# Fitting a minibinder to a transcobalamin-like domain

How does a small helical protein grip a surface where oily side chains, charges and exposed backbone lie side by side? Covering the oily groups is favorable, but each polar group pulled out of water needs a new partner. This is the problem posed by a patch of strands and loops on the target, a transcobalamin-like C-terminal domain-containing protein from Bacillota.

Target sequence: MSIVGDEEHGTILAATEVEVEKGDSVLDLLKRITRGNKVQMEFSGAKGFAYVEGIDNLYEFDRGAESGWMYRVNGEFPSKSAGAYTVTPGDTIEWLYTLDLGKDLGAKAP

Starting sequence of the 93-residue binder: MGLKELFDRLYRAIVRYPPSRGERFMERVNRFLDSDEPEDDEALVDELAEIFGGDPELRELIRLMIRARKIAPGFFMMYHRLYVGLEEARRAQ

All structures and binding outcomes here are computed predictions, not measurements. Each mutant is made from the incumbent, the best binder so far, and compared with it.

## Lysine 4 to isoleucine, leucine 33 to isoleucine

Isoleucine at both positions: gain, loss, or wash? A predicted loss. In the starting binder, Lys4 on helix 1 rests against target Glu66, and Leu33 on helix 2 against target Phe49. The mutant cannot be placed reliably, so its contacts are unknown, and neither change can be blamed alone.

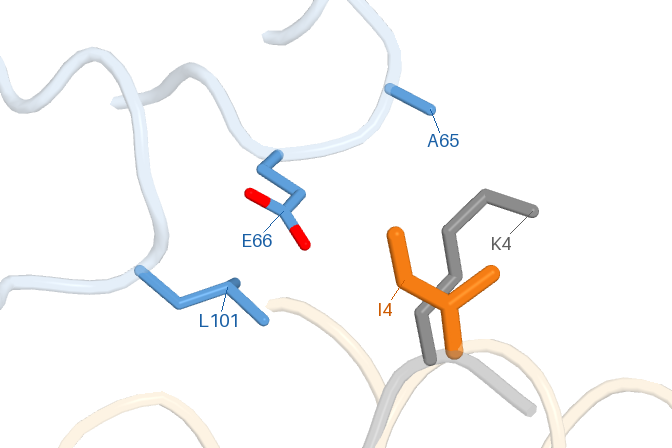
Lysine 4 to isoleucine, with the old side chain gray, the new one orange, and target Ala65, Glu66 and Leu101 blue. These views use one predicted model apiece and draw its polar contacts as dashes; only those that persist from model to model count as bonds in the text.

## Alanine 72 to lysine, methionine 78 to tryptophan

What would you expect from this lysine and tryptophan together? Expect much weaker binding. Binder Ala72, in a loop, touches target Pro110, while Met78 on helix 5 meets target Leu101. Both replacements are bulkier and may crowd those partners, though no dependable complex emerges to confirm it.

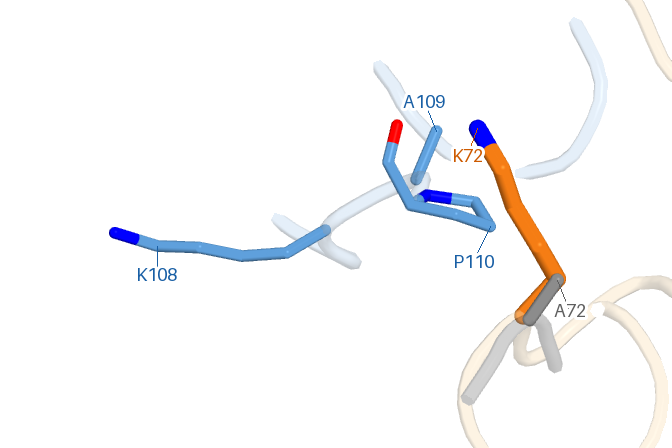
Alanine 72 to lysine, overlaid on the incumbent's pose, with target Lys108, Ala109 and Pro110.

## Aspartate 34 to tyrosine

Does aspartate 34 to tyrosine reduce binding? Yes, it is predicted to. On helix 2, binder Asp34 hydrogen-bonds to the backbone of target Gly48 and leans on Phe49. The mutant's placement is uncertain, but a large ring probably cannot reproduce that short polar link.

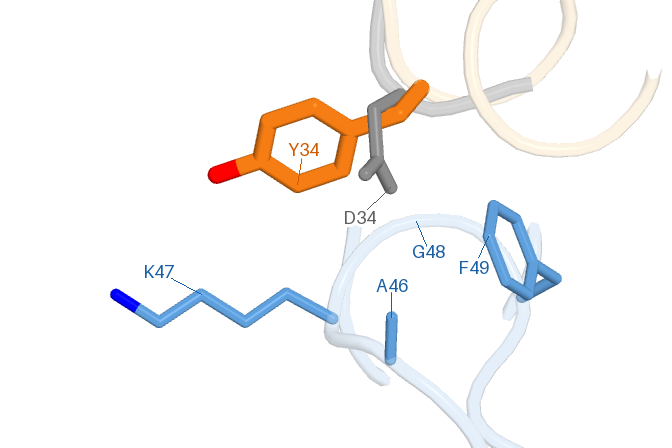
Aspartate 34 to tyrosine, beside target Ala46 through Phe49.

## Leucine 3 to lysine, aspartate 34 to phenylalanine

Is binding diminished with lysine at 3 and phenylalanine at 34? Yes, predicted binding falls sharply, and no trustworthy pose remains. Phenylalanine has no side-chain group to bond with target Gly48. Binder Leu3 has no steady target contact, but a charge there might disturb the binder's own packing.

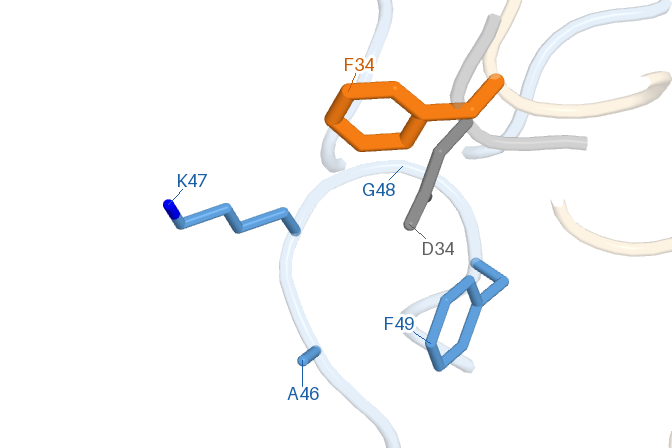
Aspartate 34 to phenylalanine, beside target Ala46 through Phe49.

## Asparagine 30 to aspartate, aspartate 34 to leucine

Aspartate at 30 with leucine at 34: gain, loss, or wash? A computed loss. Both original binder residues touch target Phe49. The pair would put a charge beside that ring and remove the hydrogen bond to target Gly48. Either could matter, and the modelled complex is too uncertain to tell.

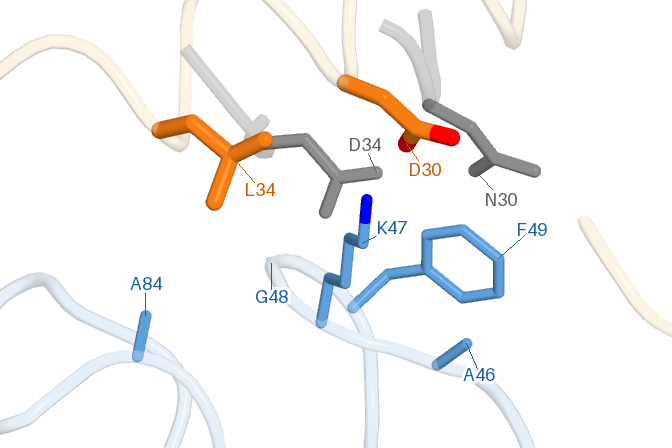
Asparagine 30 to aspartate and aspartate 34 to leucine, with target Ala46 through Phe49 and Ala84.

## Methionine 77 to serine

What would you expect from methionine 77 to serine? Expect far weaker binding. Binder Met77 reaches from helix 5 into a pocket lined by target Tyr51, Ser67, Gly68, Met70, Thr98 and Leu101. Small, polar serine presumably leaves that space unfilled, and the mutant finds no convincing position on the target.

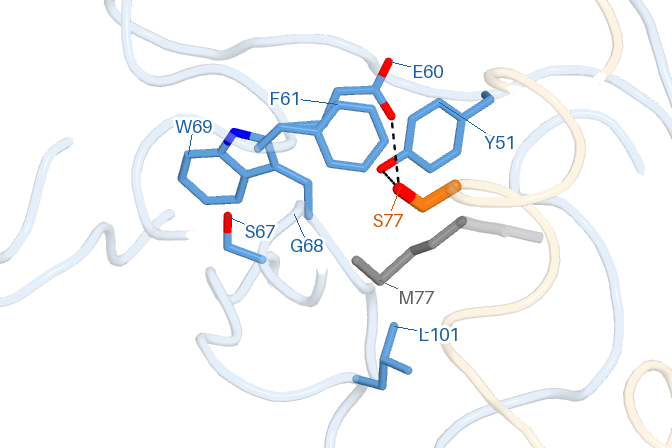
Methionine 77 to serine, with target residues including Tyr51, Ser67, Gly68 and Leu101.

## Isoleucine 71 to valine, phenylalanine 76 to leucine

Do valine at 71 and leucine at 76 reduce binding? No, predicted binding holds. Binder Val71 still meets target Pro110, and Leu76 keeps target Ser81 while losing Lys80. Binder Lys70 loses its backbone hydrogen bond to target Ser79, but binder Pro73 gains target Ala107 and Lys108, perhaps in compensation. Neither change is kept.

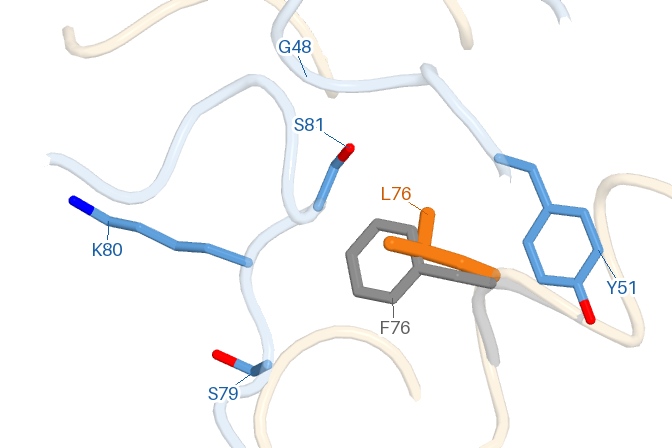
Phenylalanine 76 to leucine, with target Gly48, Tyr51 and Ser79 through Ser81.

## Aspartate 34 to glutamine, lysine 70 to histidine

Is binding diminished with glutamine at 34 and histidine at 70? No, it is modelled as about the same. Binder Gln34 preserves the bond to target Gly48 and the contact with Phe49, and adds Ala46, suggesting that hydrogen bonding matters more here than charge. Binder His70 only grazes target Ser79, where Lys70 made a backbone hydrogen bond. The incumbent stays.

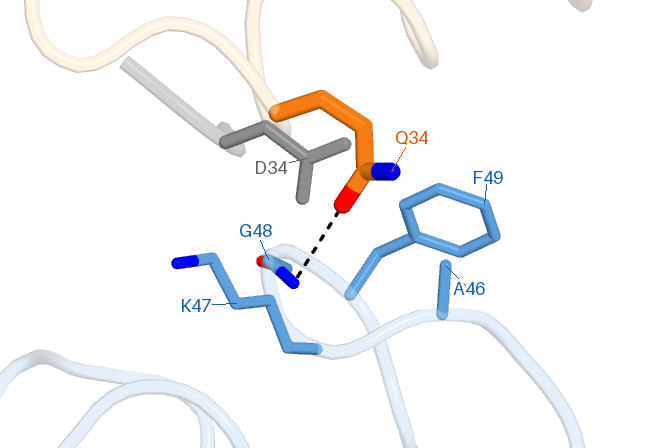
Aspartate 34 to glutamine, beside target Ala46 through Phe49.

## Lysine 4 to tyrosine

Lysine 4 to tyrosine: gain, loss, or wash? A predicted wash. Tyrosine keeps lysine's contact with target Glu66 and adds Ala65. The extra contact apparently buys little, and the starting design remains the incumbent.

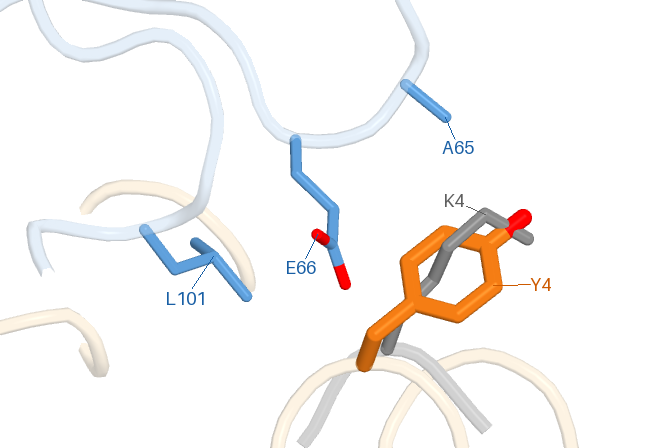
Lysine 4 to tyrosine, with target Ala65, Glu66 and Leu101.

## Phenylalanine 76 to proline, tyrosine 83 to arginine

What would you expect from proline at 76 with arginine at 83? Expect much stronger binding. Binder Pro76 keeps phenylalanine's contacts with target Lys80 and Ser81 and adds Ser79. Binder Arg83 lies against target Phe49, whereas Tyr83 had no steady partner.

Proline can suit the first turn of a helix and may let the target loop sit closer, while arginine's flat, positive tip pairs well with aromatic rings. This mutant cannot divide the credit between them. Both changes carry forward in the new incumbent.

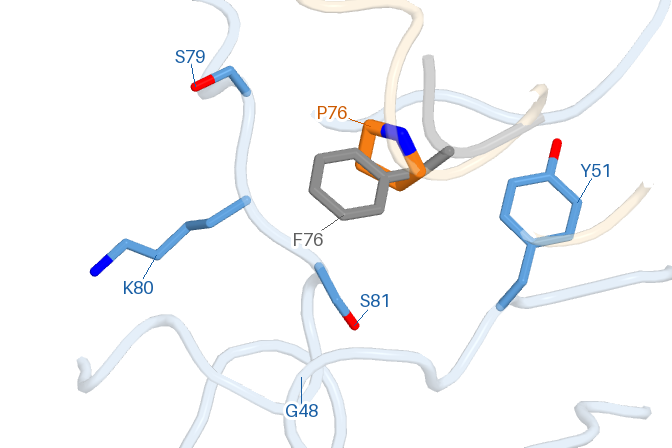
Phenylalanine 76 to proline, with target Gly48, Tyr51 and Ser79 through Ser81.

## Phenylalanine 75 to threonine, arginine 81 to methionine

Do threonine at 75 and methionine at 81 reduce binding? Yes, the predicted drop is large. In the incumbent, Arg81 forms a salt bridge with target Glu60, rests on Phe61 and hydrogen-bonds to the backbone of Ala65 and Ser67. Methionine cannot supply those polar links. Binder Phe75 only brushes target Ser79, though it might support the binder's fold. The mutant has no reliable pose.

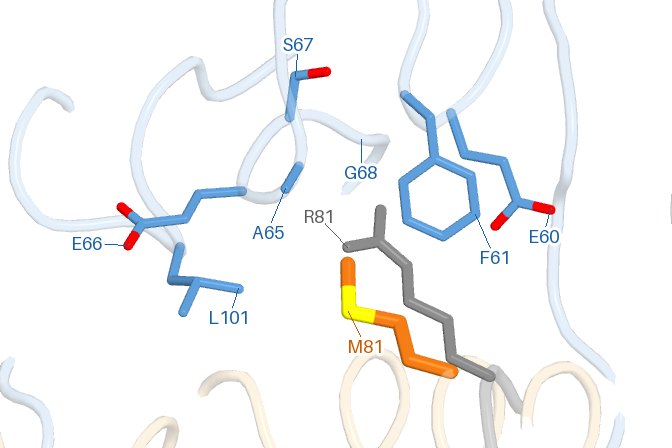
Arginine 81 to methionine, with target residues including Glu60, Phe61, Ala65 and Ser67.

## Leucine 33 to methionine

Is binding diminished by leucine 33 to methionine? Yes, in the prediction it is. Binder Leu33 now sits against target Gly48, and methionine does likewise. Elsewhere, binder Lys4 gains target Leu101, and binder Lys70 a backbone bond to target Ser79. These contacts do not explain the decline.

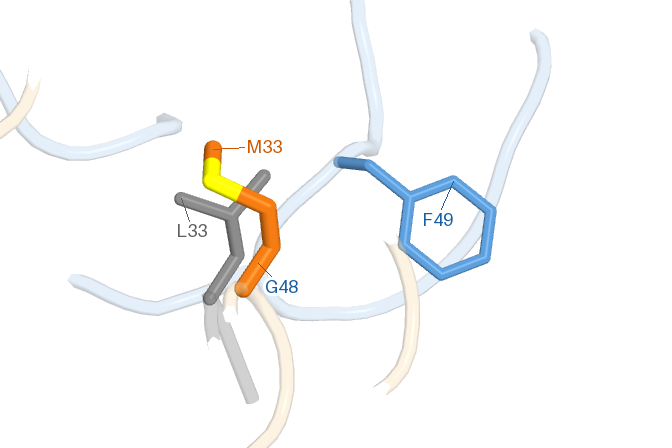
Leucine 33 to methionine, beside target Gly48 and Phe49.

## Glycine 74 to alanine

Glycine 74 to alanine: gain, loss, or wash? A predicted gain. At the start of helix 5, binder Gly74 scarcely reaches target Met70. Alanine settles against target Leu101, and binder Arg69 gains a hydrogen bond to target Ser79. The added methyl group probably covers nonpolar surface and may steady the helix. This mutant becomes the incumbent.

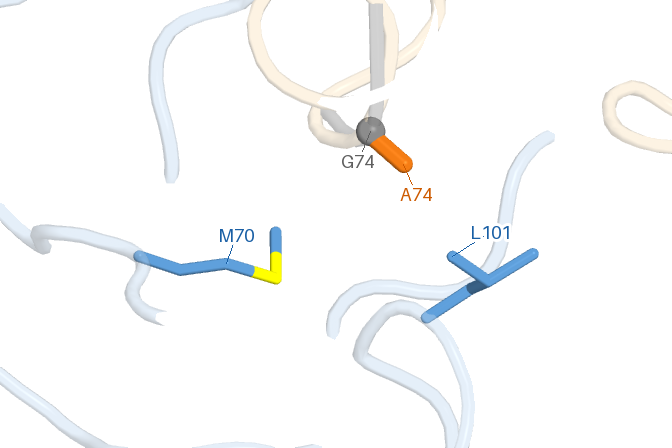
Glycine 74 to alanine, with target Met70 and Leu101.

## Alanine 74 to glycine, arginine 83 to glycine

What would you expect from glycine at both 74 and 83? Expect far weaker binding. Binder Gly74 trades packing against target Leu101 for a backbone hydrogen bond, and Gly83 hardly reaches target Phe49. The binder shifts, gaining contacts on helix 1 while its Leu33 and Asp34 lose their links to target Gly48. Since the first change merely undoes the previous gain, the size of the drop suggests that Arg83 matters too.

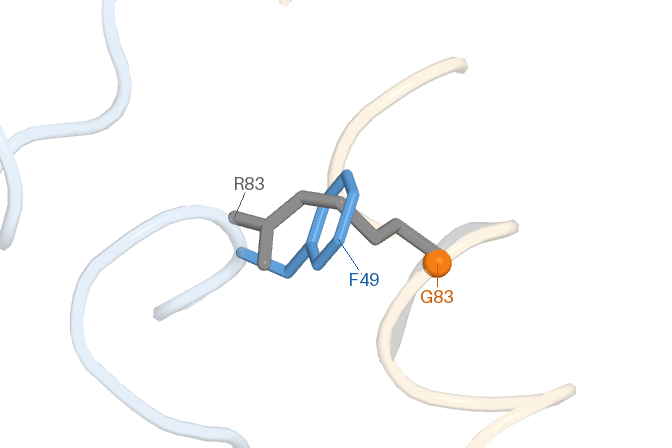
Arginine 83 to glycine near target Phe49, with the old binder overlaid on the new pose.

## Arginine 69 to histidine, methionine 77 to isoleucine

Do histidine at 69 and isoleucine at 77 reduce binding? Yes, computed binding drops steeply. On helix 4, binder His69 keeps a backbone bond to target Ser79 but loses arginine's side-chain bond to it and the contact with target Lys80. Binder Ile77 retains target Tyr51, Met70 and Leu101 but loses Gly68, perhaps because a branched chain reaches less far. Both changes may contribute.

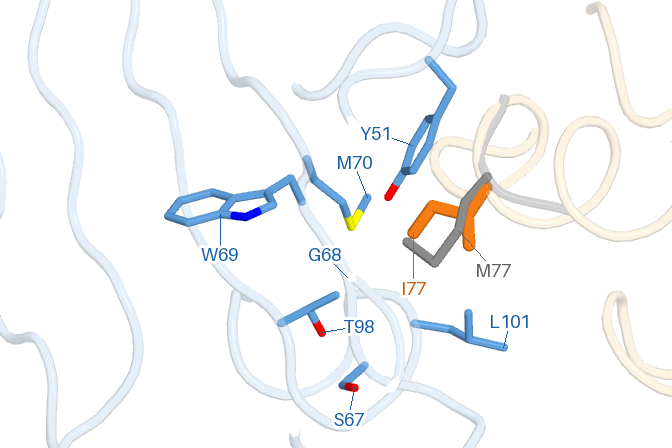
Methionine 77 to isoleucine, with target residues including Tyr51, Gly68, Met70 and Leu101.

## Arginine 69 to tyrosine

Is binding diminished by arginine 69 to tyrosine? Yes, it is predicted to weaken. The backbone bond to target Ser79 survives, but the side-chain bond and the packing against target Lys80 disappear. Those contacts seem to outweigh any repulsion between the arginine and that lysine.

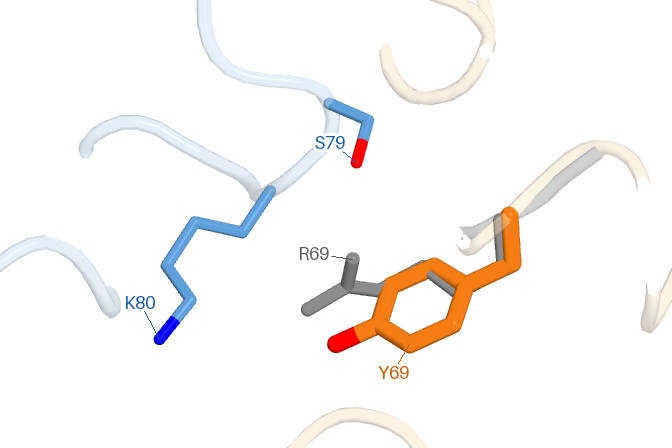
Arginine 69 to tyrosine, beside target Ser79 and Lys80.

## Asparagine 30 to methionine

Asparagine 30 to methionine: gain, loss, or wash? A modelled loss. Both side chains touch target Phe49, so the oilier one gains no new partner. Binder Arg69 loses its side-chain bond to target Ser79, which may contribute, but the local contacts offer no explanation.

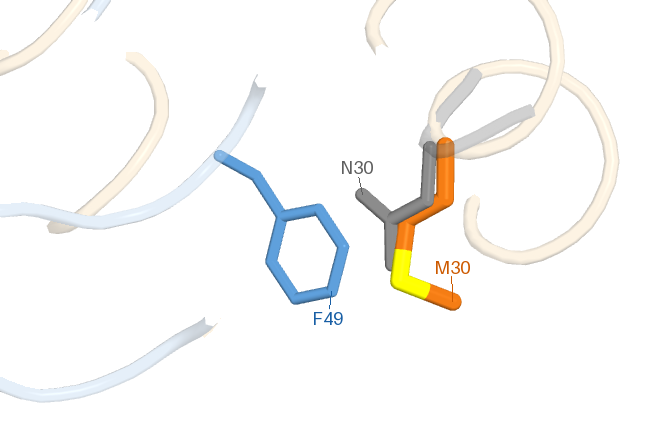
Asparagine 30 to methionine, beside target Phe49.

## Aspartate 34 to alanine, proline 76 to histidine

What would you expect from alanine at 34 with histidine at 76? Expect much weaker binding. Binder Ala34 gives up the bond to target Gly48 and the contacts with Lys47 and Phe49. Binder His76 still touches target Lys80 and Ser81 and adds hydrogen bonds to the backbone of Ser79 and Ser81. These apparently cannot make up for losing the aspartate, the proline, or both.

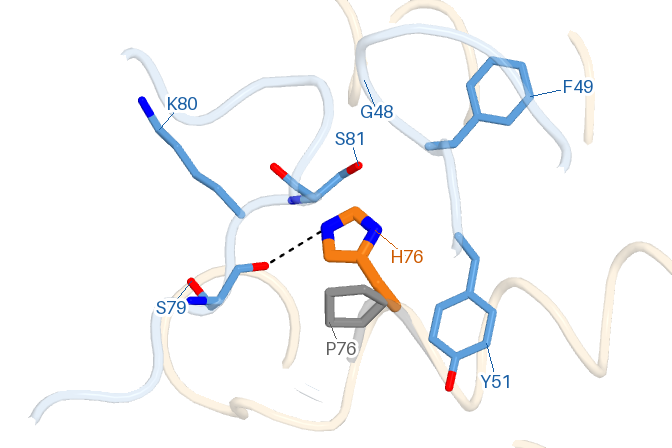
Proline 76 to histidine, with target residues including Phe49, Ser79, Lys80 and Ser81.

## Arginine 81 to glutamine

Does arginine 81 to glutamine reduce binding? Yes, the predicted loss is large. Glutamine still touches target Phe61 but loses the salt bridge to Glu60 and the bonds to the backbone of Ala65 and Ser67. New hydrogen bonds from binder Lys70 and Arg83 do not compensate. This change isolates Arg81, whose charge and reach are the likely source of its value.

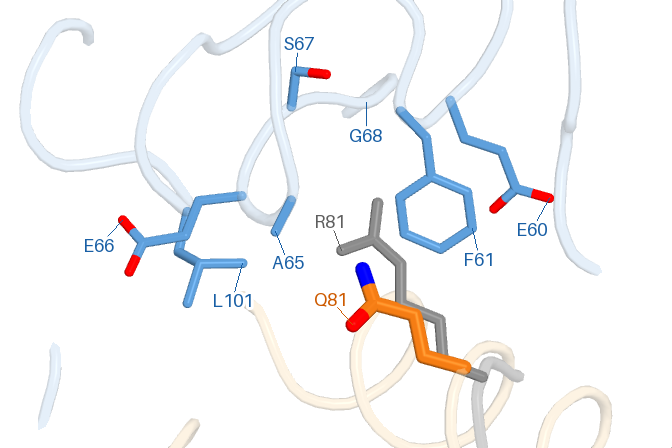
Arginine 81 to glutamine, with target residues including Glu60, Phe61, Ala65 and Ser67.

## What this target wants from a binder

The best design combines glycine 74 to alanine, phenylalanine 76 to proline and tyrosine 83 to arginine. Its predicted binding is far better than that of the start, and its interface is modelled with confidence.

Final sequence: MGLKELFDRLYRAIVRYPPSRGERFMERVNRFLDSDEPEDDEALVDELAEIFGGDPELRELIRLMIRARKIAPAFPMMYHRLRVGLEEARRAQ

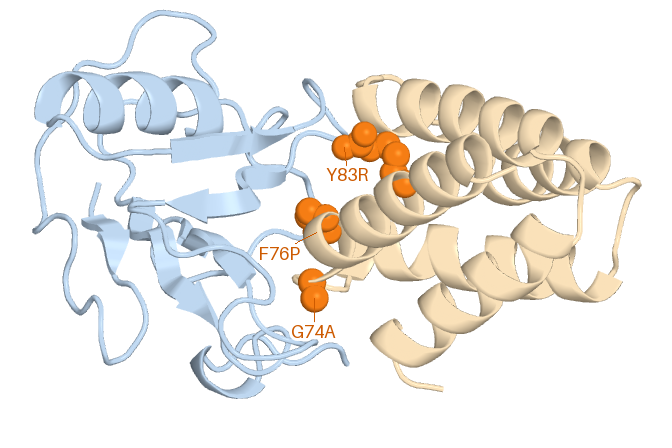
The final complex, with the target pale blue, the binder pale orange and side chains that differ from the start as orange spheres.

The predictions favor an interface built around binder helix 5. They call for a long, flexible, nonpolar methionine at 77, among target Tyr51, Gly68, Met70 and Leu101, and a long, positive arginine at 81, reaching target Glu60 and nearby backbone. Alanine is preferred to glycine at 74, against target Leu101. Compact proline at 76, beside target Ser79 through Ser81, is favored together with arginine at 83, on target Phe49. Binder His80 also bonds to target Glu60, though no mutant tests it.

On the neighboring helices, the predictions favor arginine at 69 and a side chain at 34 that can hydrogen-bond to target Gly48, either aspartate or apparently glutamine. Asparagine at 30 and leucine at 33 each fare better than methionine, while position 4 accepts tyrosine.

They argue against shrinking binder Met77, neutralizing Arg81, stripping the side chain from 83, or placing aromatic or oily residues at 34. Adding bulk at 72 and 78 together is also disfavored. Extra contacts alone do not ensure better predicted binding, which seems to depend on filling the target's nonpolar pocket while keeping its polar groups partnered.